The target is a bacterial protein containing an (S)-ureidoglycine aminohydrolase cupin domain. The site is a mostly helical stretch with neighbouring loop and strand residues, and the binder is an antibody Fv.

Target: MTDLEIYCEHKPSPAKLDVLGVEDWAVWKKEPSTFPWRYDRAETCYVVRGRFHVTPAGGEPQTFSRGDLITFPAGMECTWEVVEPVEKHYRFD

Starting design: VH: QVQLVQSGAEVKKPGASVKVSCKAFGYTSTDYVIHWVRQAPGQGLEWVGWIVFGYPRTRYAQKFQGRVTMTRDTSISTAYMELSRLRSDDTAVYYCARRIDLDTLPLDSWGQGTMVTVSS VL: DIQMTQSPSSVSASVGDRVTIACQASQYIDDDLNWYQQRPGKAPQLLIYKASSLQSGVPSRFSGSGSGTDFTLTINSLQPEDFATYYCQQTWDKGWTFGGGTKLEIK

Predicted complex (target, then binder):
């Protein structure tokens, strides 16, 4: 059974972001680039700016951008492609 | 089955403070939010703020900013709302209400209310 | 803050009637709109969440609709226990707000 699906909620309400405390999460920034990545722990993040693609190993690319609240599952190996400079707030689960 | 039981009625003079408690029974998690809502006699509902029970994050309605403090004690499953520099127009029933998770889901459990009367 | 305007402020109706209550938000709130019922002397109780989802245990004669800024609560075939005050509430913005209420009275 695979539980390596990426969960994404597009443009959650300001109230939801506030309760989650997104403004207090760690910040990550990345310039356009392509690189491999592995999620040792699940990560929940909120995209403040930018656009990027994540292609899970053996899977299809998915595109994310400003306003996306995303959970990347633990154990997922993938390729990141940053198209527009990214700033995201994130926490590990 | 979750129940919210609030502290008893209070009578206060203007300028004093009041602290209302809200004890939760029958829950198994700390991943919920306690909201405080008040209702002046004959008036509608007014949101005061919320506190996340599992960690000390709060949000207060702008009207109450600087006068309200919300806290909680996880060891006794109790949330508190303290309102300071009381005025006669703070006379109201104060309700606590719970949201089951950290989502935007509705207030599905309400306490019985605590009447706070502010009179000279 | 987002203002929530309810109309009418009161309505007189008879058992068996159908009643519609409107709620309008001053800004876009998607479907983050809840409806509560409050009987005299009691705490409010949740009826509808996310504009149209019926809370567990609420009779099917209650229904909600709308999105964006305009919402309605409909009560089909009023029962004696439905004479109460109804409030809408938005949960979209950081500052949560209630409508002013609609009192449903026996004609």
């Amino acid at each position: 059974m695979t539980d390596l699906e990426i969960y994404c909620e597009h443009k959650p309400s300001p109230a939801k972001l506030d309760v989650l405390g997104v403004e207090d999460w760690a910040v990550w920034k990345k310039e356009p680039s392509t690189f491999p990545w592995r999620y040792d722990r699940a990560e929940t993040c909120y995209v403040v700016r930018g656009r990027f693609h994540v292609t899970p190993a053996g899977g299809e690319p998915q595109t994310f951008s400003r306003g996306d609240l995303i959970t990347f599952p633990a154990g997922m190996e993938c390729t990141w492609e940053v198209v527009e400079p990214v700033e995201k707030h994130y926490r590990f689960d | 089955q979750v129940q919210l039981v609030q502290s008893g009625a209070e009578v206060k003079k203007p300028g004093a403070s009041v602290k209302v408690s809200c004890k939760a029974f029958g829950y198994t998690s700390t991943d919920y939010v306690i909201h405080w809502v008040r209702q002046a006699p004959g008036q509608g509902l007014e949101w005061v703020g919320w506190i996340v029970f599992g960690y000390p994050r709060t949000r207060y309605a702008q009207k109450f900013q600087g006068r309200v403090t919300m806290t909680r004690d996880t060891s006794i499953s109790t949330a508190y709302m303290e309102l300071s520099r009381l005025r006669s127009d703070d006379t109201a029933v104060y309700y606590c209400a719970r949201r089951i998770d950290l989502d935007t889901l509705p207030l599905d459990s309400w306490g019985q209310g605590t009447m706070v009367t502010v009179s000279s | 803050d987002i203002q929530m305007t309810q109309s009418p402020s009161s309505v007189s109706a008879s058992v068996g009637d159908r009643v519609t209550i409107a709620c309008q938000a001053s800004q876009y709130i998607d479907d983050d709109l809840n409806w509560y019922q409050q009987r005299p002397g009691k705490a409010p109780q949740l009826l509808i969440y996310k504009a149209s989802s019926l809370q567990s245990g609420v009779p099917s004669r209650f229904s909600g609709s709308g999105s964006g800024t305009d919402f309605t609560l409909t009560i089909n075939s009023l029962q004696p226990e439905d004479f109460a005050t109804y409030y809408c509430q938005q949960t979209w913005d950081k500052g949560w707000t209630f409508g002013g209420g609609t009192k449903l009275e026996i004609k």

Every structure and binding effect here is computed, and none is measured. H: and L: mark the binder's heavy and light chains, and target residues have no prefix. Numbering is sequential along each chain.

At the start, H:R57 and H:R59 face the acidic group of D18, E23 and D24. H:W50 and H:L102 rest against V19, H:D103 pairs with K16, and CDR-L3 lies along S13, P14 and A15. Each mutant is made from, and compared with, the incumbent, the best design so far.

Mutant 1 is H:Y55L + L:K94W. The CDR-H2 tyrosine hydrogen-bonds to the V19 backbone, and the CDR-L3 lysine lies against P14 and D18. Predicted binding is sharply reduced. The complex cannot be placed reliably, so the new contacts are unknown. Leucine cannot make that hydrogen bond and tryptophan may crowd the helix, so either could be responsible.

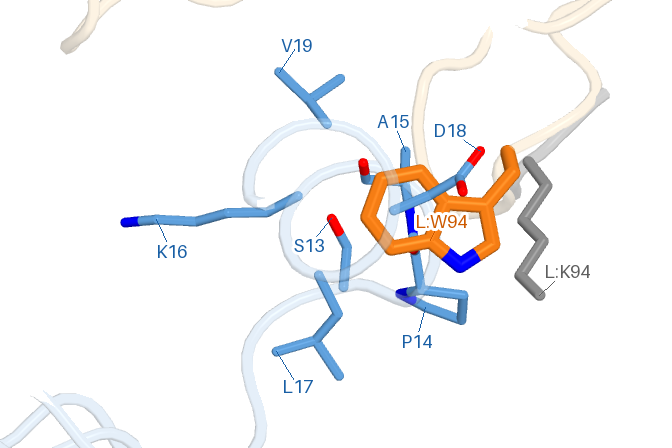
L:K94W laid onto the incumbent's pose near P14 and D18, with the old side chain gray, the new one orange and target residues blue. In every panel, a dashed line is a polar contact in that particular model; a bond that most other predictions lack is treated as absent in the text.

Mutant 2, H:Y55F + L:D93Y, removes the hydroxyl that bonds to V19 and replaces an aspartate grazing P14 and A15. The pair is predicted to be neutral. H:F55 only brushes V19, L:Y93 stays peripheral, and L:K94 loses its packing against P14. The hydrogen bond appears dispensable.

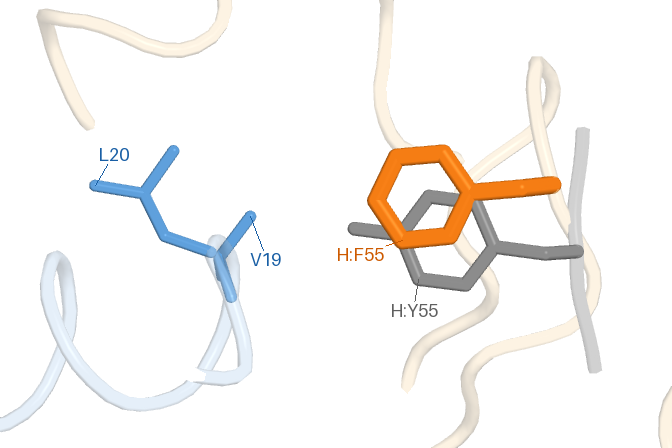
H:Y55F beside V19 and L20.

Mutant 3 is H:Y55W + H:R57A + H:R59N, all in CDR-H2. Next to the tyrosine's bond to V19, both arginines form salt bridges with D18 and E23. H:R57 also pairs with D24, hydrogen-bonds to the D18 backbone and rests on G21. The edits are predicted to diminish binding greatly, and no dependable pose emerges. Removing positive charge opposite an acidic patch is the likely cause, though the bulkier tryptophan may contribute.

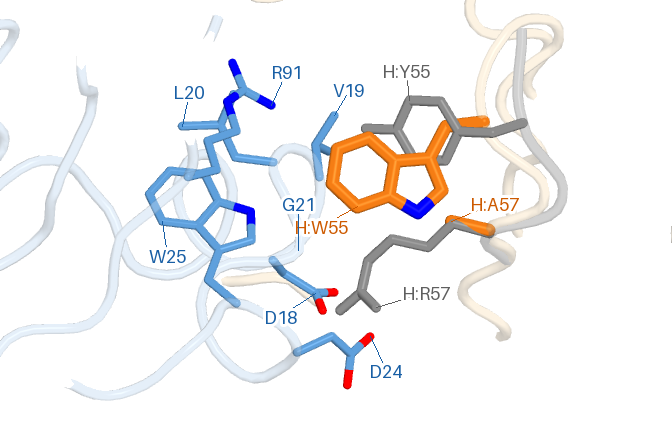
H:Y55W and H:R57A laid onto the incumbent's pose around D18, V19, G21 and D24.

Mutant 4 combines H:D31N + H:D103W + L:W92Y. H:D31 in CDR-H1 has no lasting contact, while H:D103 in CDR-H3 salt-bridges K16. L:W92 covers S13 and P14 and makes a backbone-to-backbone hydrogen bond with A15. Predicted binding is essentially unchanged. H:N31 stays unengaged, and L:Y92 reproduces the tryptophan's contacts. H:W103 packs against K16, L20 and L69, while H:T104 leaves K16. New nonpolar contact may offset the lost salt bridge.

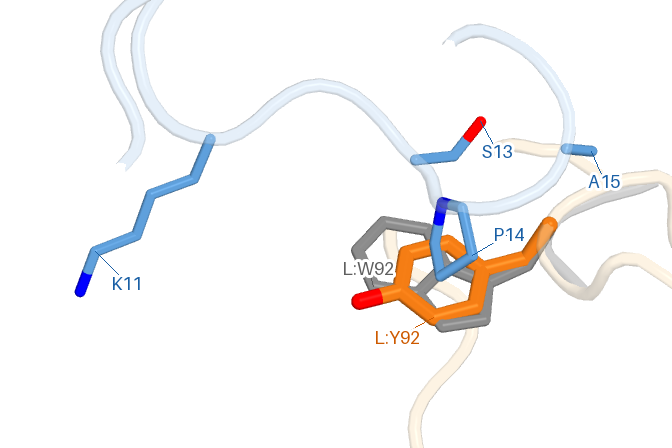
L:W92Y next to S13, P14 and A15.

Mutant 5, H:D103W + L:W92Y + L:D93S, again replaces the K16 partner and the ring over S13 and P14, along with the aspartate skimming P14 and A15. The predicted effect is neutral. H:W103 meets Y7, K16 and L69 and bonds to K16 through its backbone, but H:L102 and H:T104 lose their packing on V19 and K16, respectively. L:Y92 preserves the old contacts, and L:S93 grazes A15. CDR-H3 seems to trade one set of contacts for another.

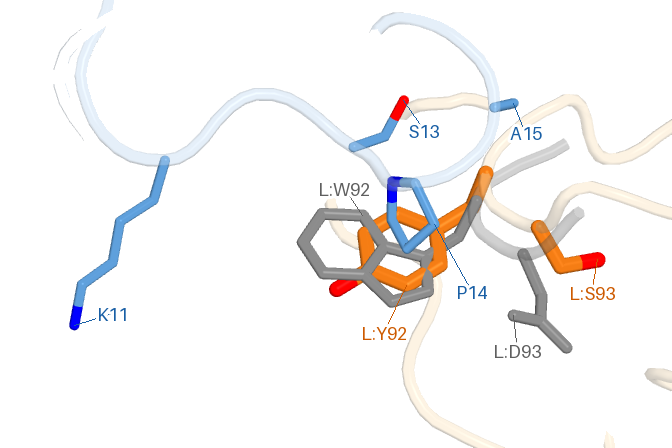
L:W92Y and L:D93S along S13, P14 and A15.

Mutant 6 is H:P56G + L:W92Y + L:G95Q. Of the old residues, only the tryptophan steadily touches the target, at S13, P14 and A15. Predicted binding is improved, and all three edits pass into the new incumbent. L:Y92 keeps the same contacts, neither H:G56 nor L:Q95 engages the target, and H:Y55 loses its bond to V19. The contacts do not explain the gain. Exchanging proline and glycine residues alters backbone freedom, so the loops may settle more comfortably, but no edit is isolated.

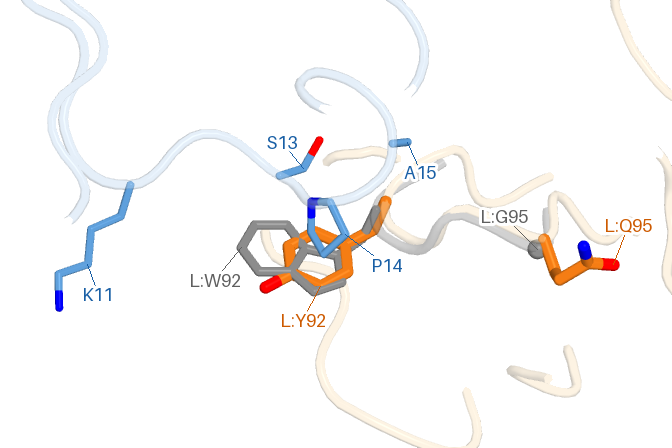
L:W92Y and L:G95Q with K11, S13, P14 and A15.

Mutant 7 carries H:Y55N + H:D103L + L:D93S. H:Y55 now just reaches R91, H:D103 packs and pairs with K16, and L:D93 brushes A15. Predicted binding is about the same, so the incumbent stays. H:N55 has no steady partner, H:L103 only skims K16, and L:S93 still brushes A15. H:R57 exchanges its E23 salt bridge for a hydrogen bond to the V19 backbone. The charge pair with K16 looks optional, even without a large ring replacing it.

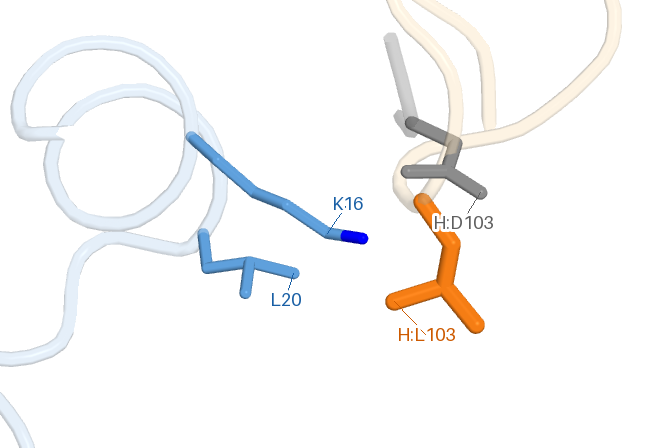
H:D103L near K16 and L20.

Mutant 8 is H:W50S + H:R99E + L:Y92W. H:W50 in CDR-H2 lies against D18 and V19, H:R99 in CDR-H3 grazes V19, and L:Y92 holds the stretch from S13 to A15. The combination is predicted to be strongly deleterious. H:S50 and H:E99 make no lasting contact, and H:D103 comes close to the like-charged E9. L:W92 retains the tyrosine's contacts. Serine probably leaves the helix uncovered, and added negative charge may suit this acidic target poorly.

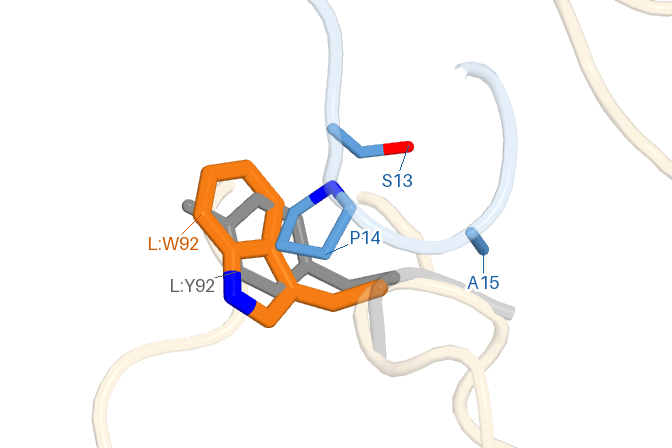
L:Y92W beside S13, P14 and A15.

Mutant 9, H:V52T + H:Y55L, changes CDR-H2 residues that lightly touch V19 and R91, respectively. It is predicted to be neutral and is not kept. H:T52 still skims V19, H:L55 has no steady contact, and H:R57 again swaps E23 for the V19 backbone. Tolerance of leucine here points to L:K94W as the trouble in mutant 1, although the background differs.

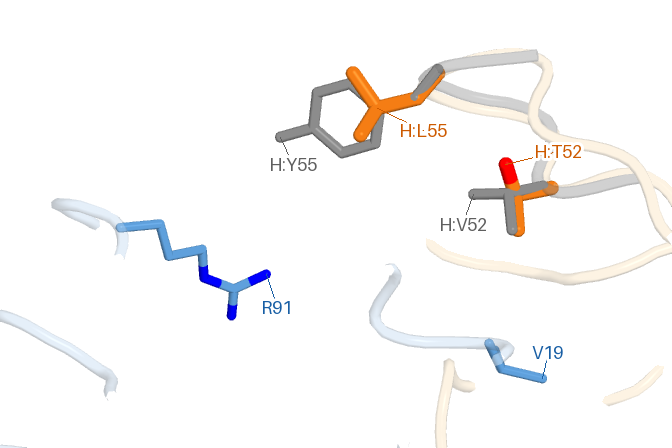
H:V52T and H:Y55L with V19 and R91.

Mutant 10 is L:D32Y + L:D93L + L:K94V. L:D32 in CDR-L1 brushes S13, L:D93 brushes A15, and L:K94 spans P14 and D18. Predicted binding is reduced. L:Y32 now packs against S13 and L:L93 against P14, while L:V94 keeps only D18. The added packing may be outweighed by losing a long, positive side chain near the acidic patch.

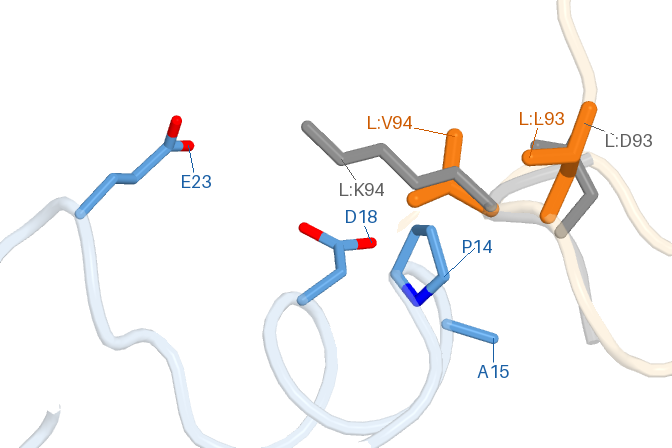
L:K94V and L:D93L near P14, A15, D18 and E23.

Mutant 11 brings together H:L102M + L:T91I + L:K94A. The CDR-H3 leucine lightly touches V19 and L20, the CDR-L3 threonine grazes S13 and A15, and the lysine rests on P14 and D18. This set is predicted to diminish binding. H:M102 and L:I91 keep the same faint contacts, but L:A94 holds D18 without P14. The parallel with mutant 10 suggests that the lysine matters.

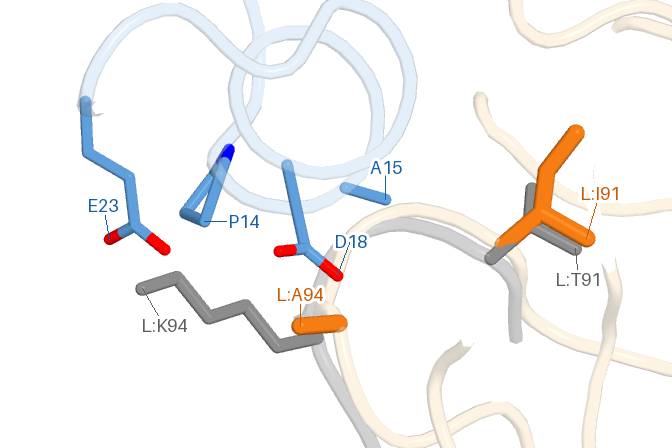
L:K94A and L:T91I with P14, A15, D18 and E23.

Mutant 12, H:R57Y + L:Y92T, replaces the arginine that bridges D18, E23 and D24 and the ring covering S13 and P14. Predicted binding is greatly reduced, with no trustworthy pose to inspect. Tyrosine cannot form salt bridges, and threonine offers proline much less surface than an aromatic ring does. Either loss could account for the drop.

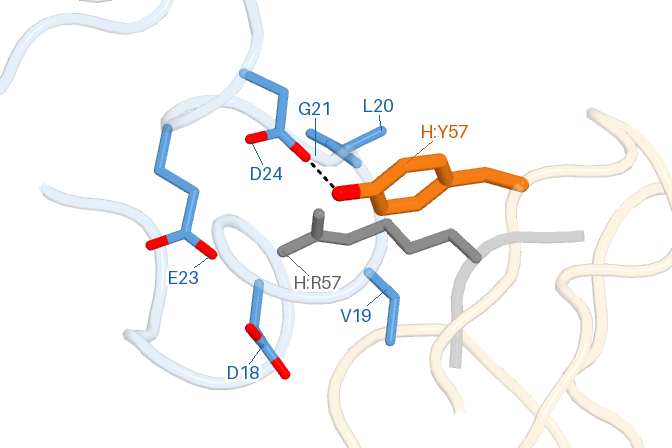
H:R57Y among D18, G21, E23 and D24.

Mutant 13 is H:Y55H + H:R57Y + H:L102Y. Besides the arginine on the acidic patch, it alters light contacts with R91 (H:Y55) and with V19 and L20 (H:L102). The edits are predicted to be highly deleterious. H:Y57 merely grazes D24, H:H55 is unengaged, and H:Y102 packs against V19. Since L:Y92 is intact this time and H:Y55 has tolerated several replacements, the lost arginine network is the likeliest explanation.

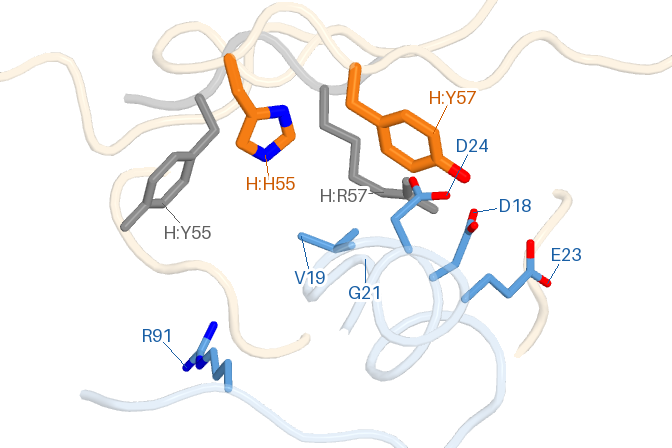
H:R57Y and H:Y55H near D18, E23, D24 and R91.

Mutant 14, H:R99Q + L:D32G, removes two charged residues that only skim V19 and S13, respectively. The pair is predicted to boost binding, and both edits enter the incumbent. H:Q99 still skims V19, and L:G32 has no steady contact, so new contacts do not explain the result. Unpaired charges at an interface are costly to strip of water, and removing either may help.

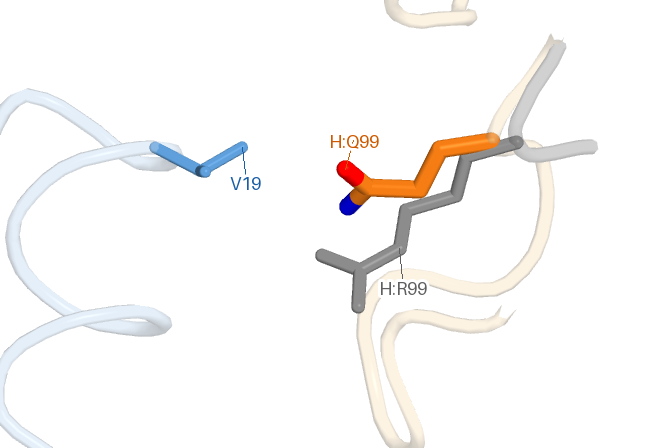
H:R99Q beside V19.

Mutant 15 is H:V33N + L:K94G. The CDR-H1 valine brushes V19, while the lysine lies on P14 and D18 and, in this incumbent, salt-bridges E23. Predicted binding is steeply reduced. H:N33 still brushes V19, but L:G94 gives up all the lysine's contacts and only grazes A15. That loss probably dominates, though a polar amide beside V19 may also carry a cost.

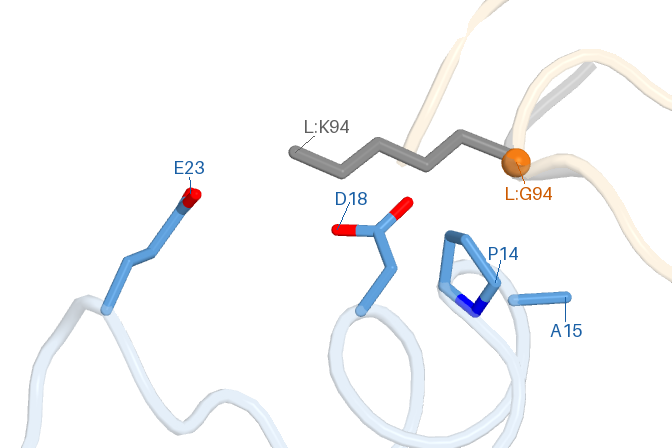
L:K94G near P14, A15, D18 and E23.

The best design is mutant 14, which carries H:P56G + H:R99Q + L:D32G + L:W92Y + L:G95Q. Its predicted binding is greatly improved over the start, with moderate confidence in the modelled interface.

Final design: VH: QVQLVQSGAEVKKPGASVKVSCKAFGYTSTDYVIHWVRQAPGQGLEWVGWIVFGYGRTRYAQKFQGRVTMTRDTSISTAYMELSRLRSDDTAVYYCARQIDLDTLPLDSWGQGTMVTVSS VL: DIQMTQSPSSVSASVGDRVTIACQASQYIDDGLNWYQQRPGKAPQLLIYKASSLQSGVPSRFSGSGSGTDFTLTINSLQPEDFATYYCQQTYDKQWTFGGGTKLEIK

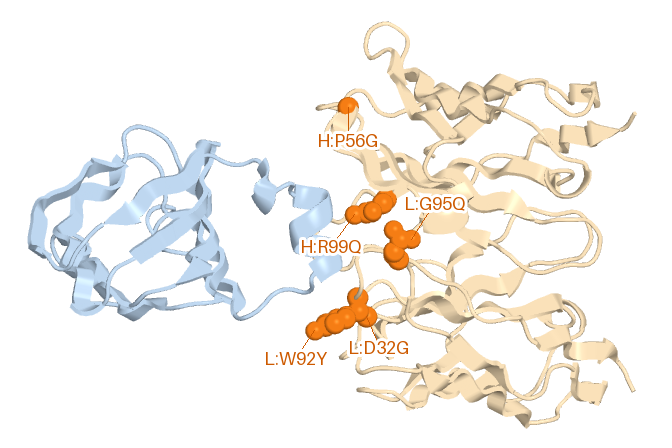
The final complex, with the target pale blue, the binder pale orange and side chains that differ from the start as orange spheres.

Against this target, the predictions favor long, positive side chains facing D18, E23 and D24, supplied by H:R57, H:R59 and L:K94. Every mutant that replaces one has reduced predicted binding, although each carries other edits too, and the evidence is thinnest for H:R59. They also favor a large aromatic at H:50 against D18 and V19, and a ring at L:92 over S13 and P14, with its backbone bonded to A15. Nonpolar packing completes the final interface, with H:L102 on V19, H:L105 on A15 and K16, and L:W96 on A15.

H:55, H:103 and L:93 accept varied side chains without predicted gain. The predicted improvements come from grouped edits that preserve the central contacts while changing loop residues or removing peripheral charges. The changes to avoid are shrinking H:W50 or L:Y92, probably placing an acid at H:99, and above all trading the positive charges at the acidic patch for small or hydrophobic side chains.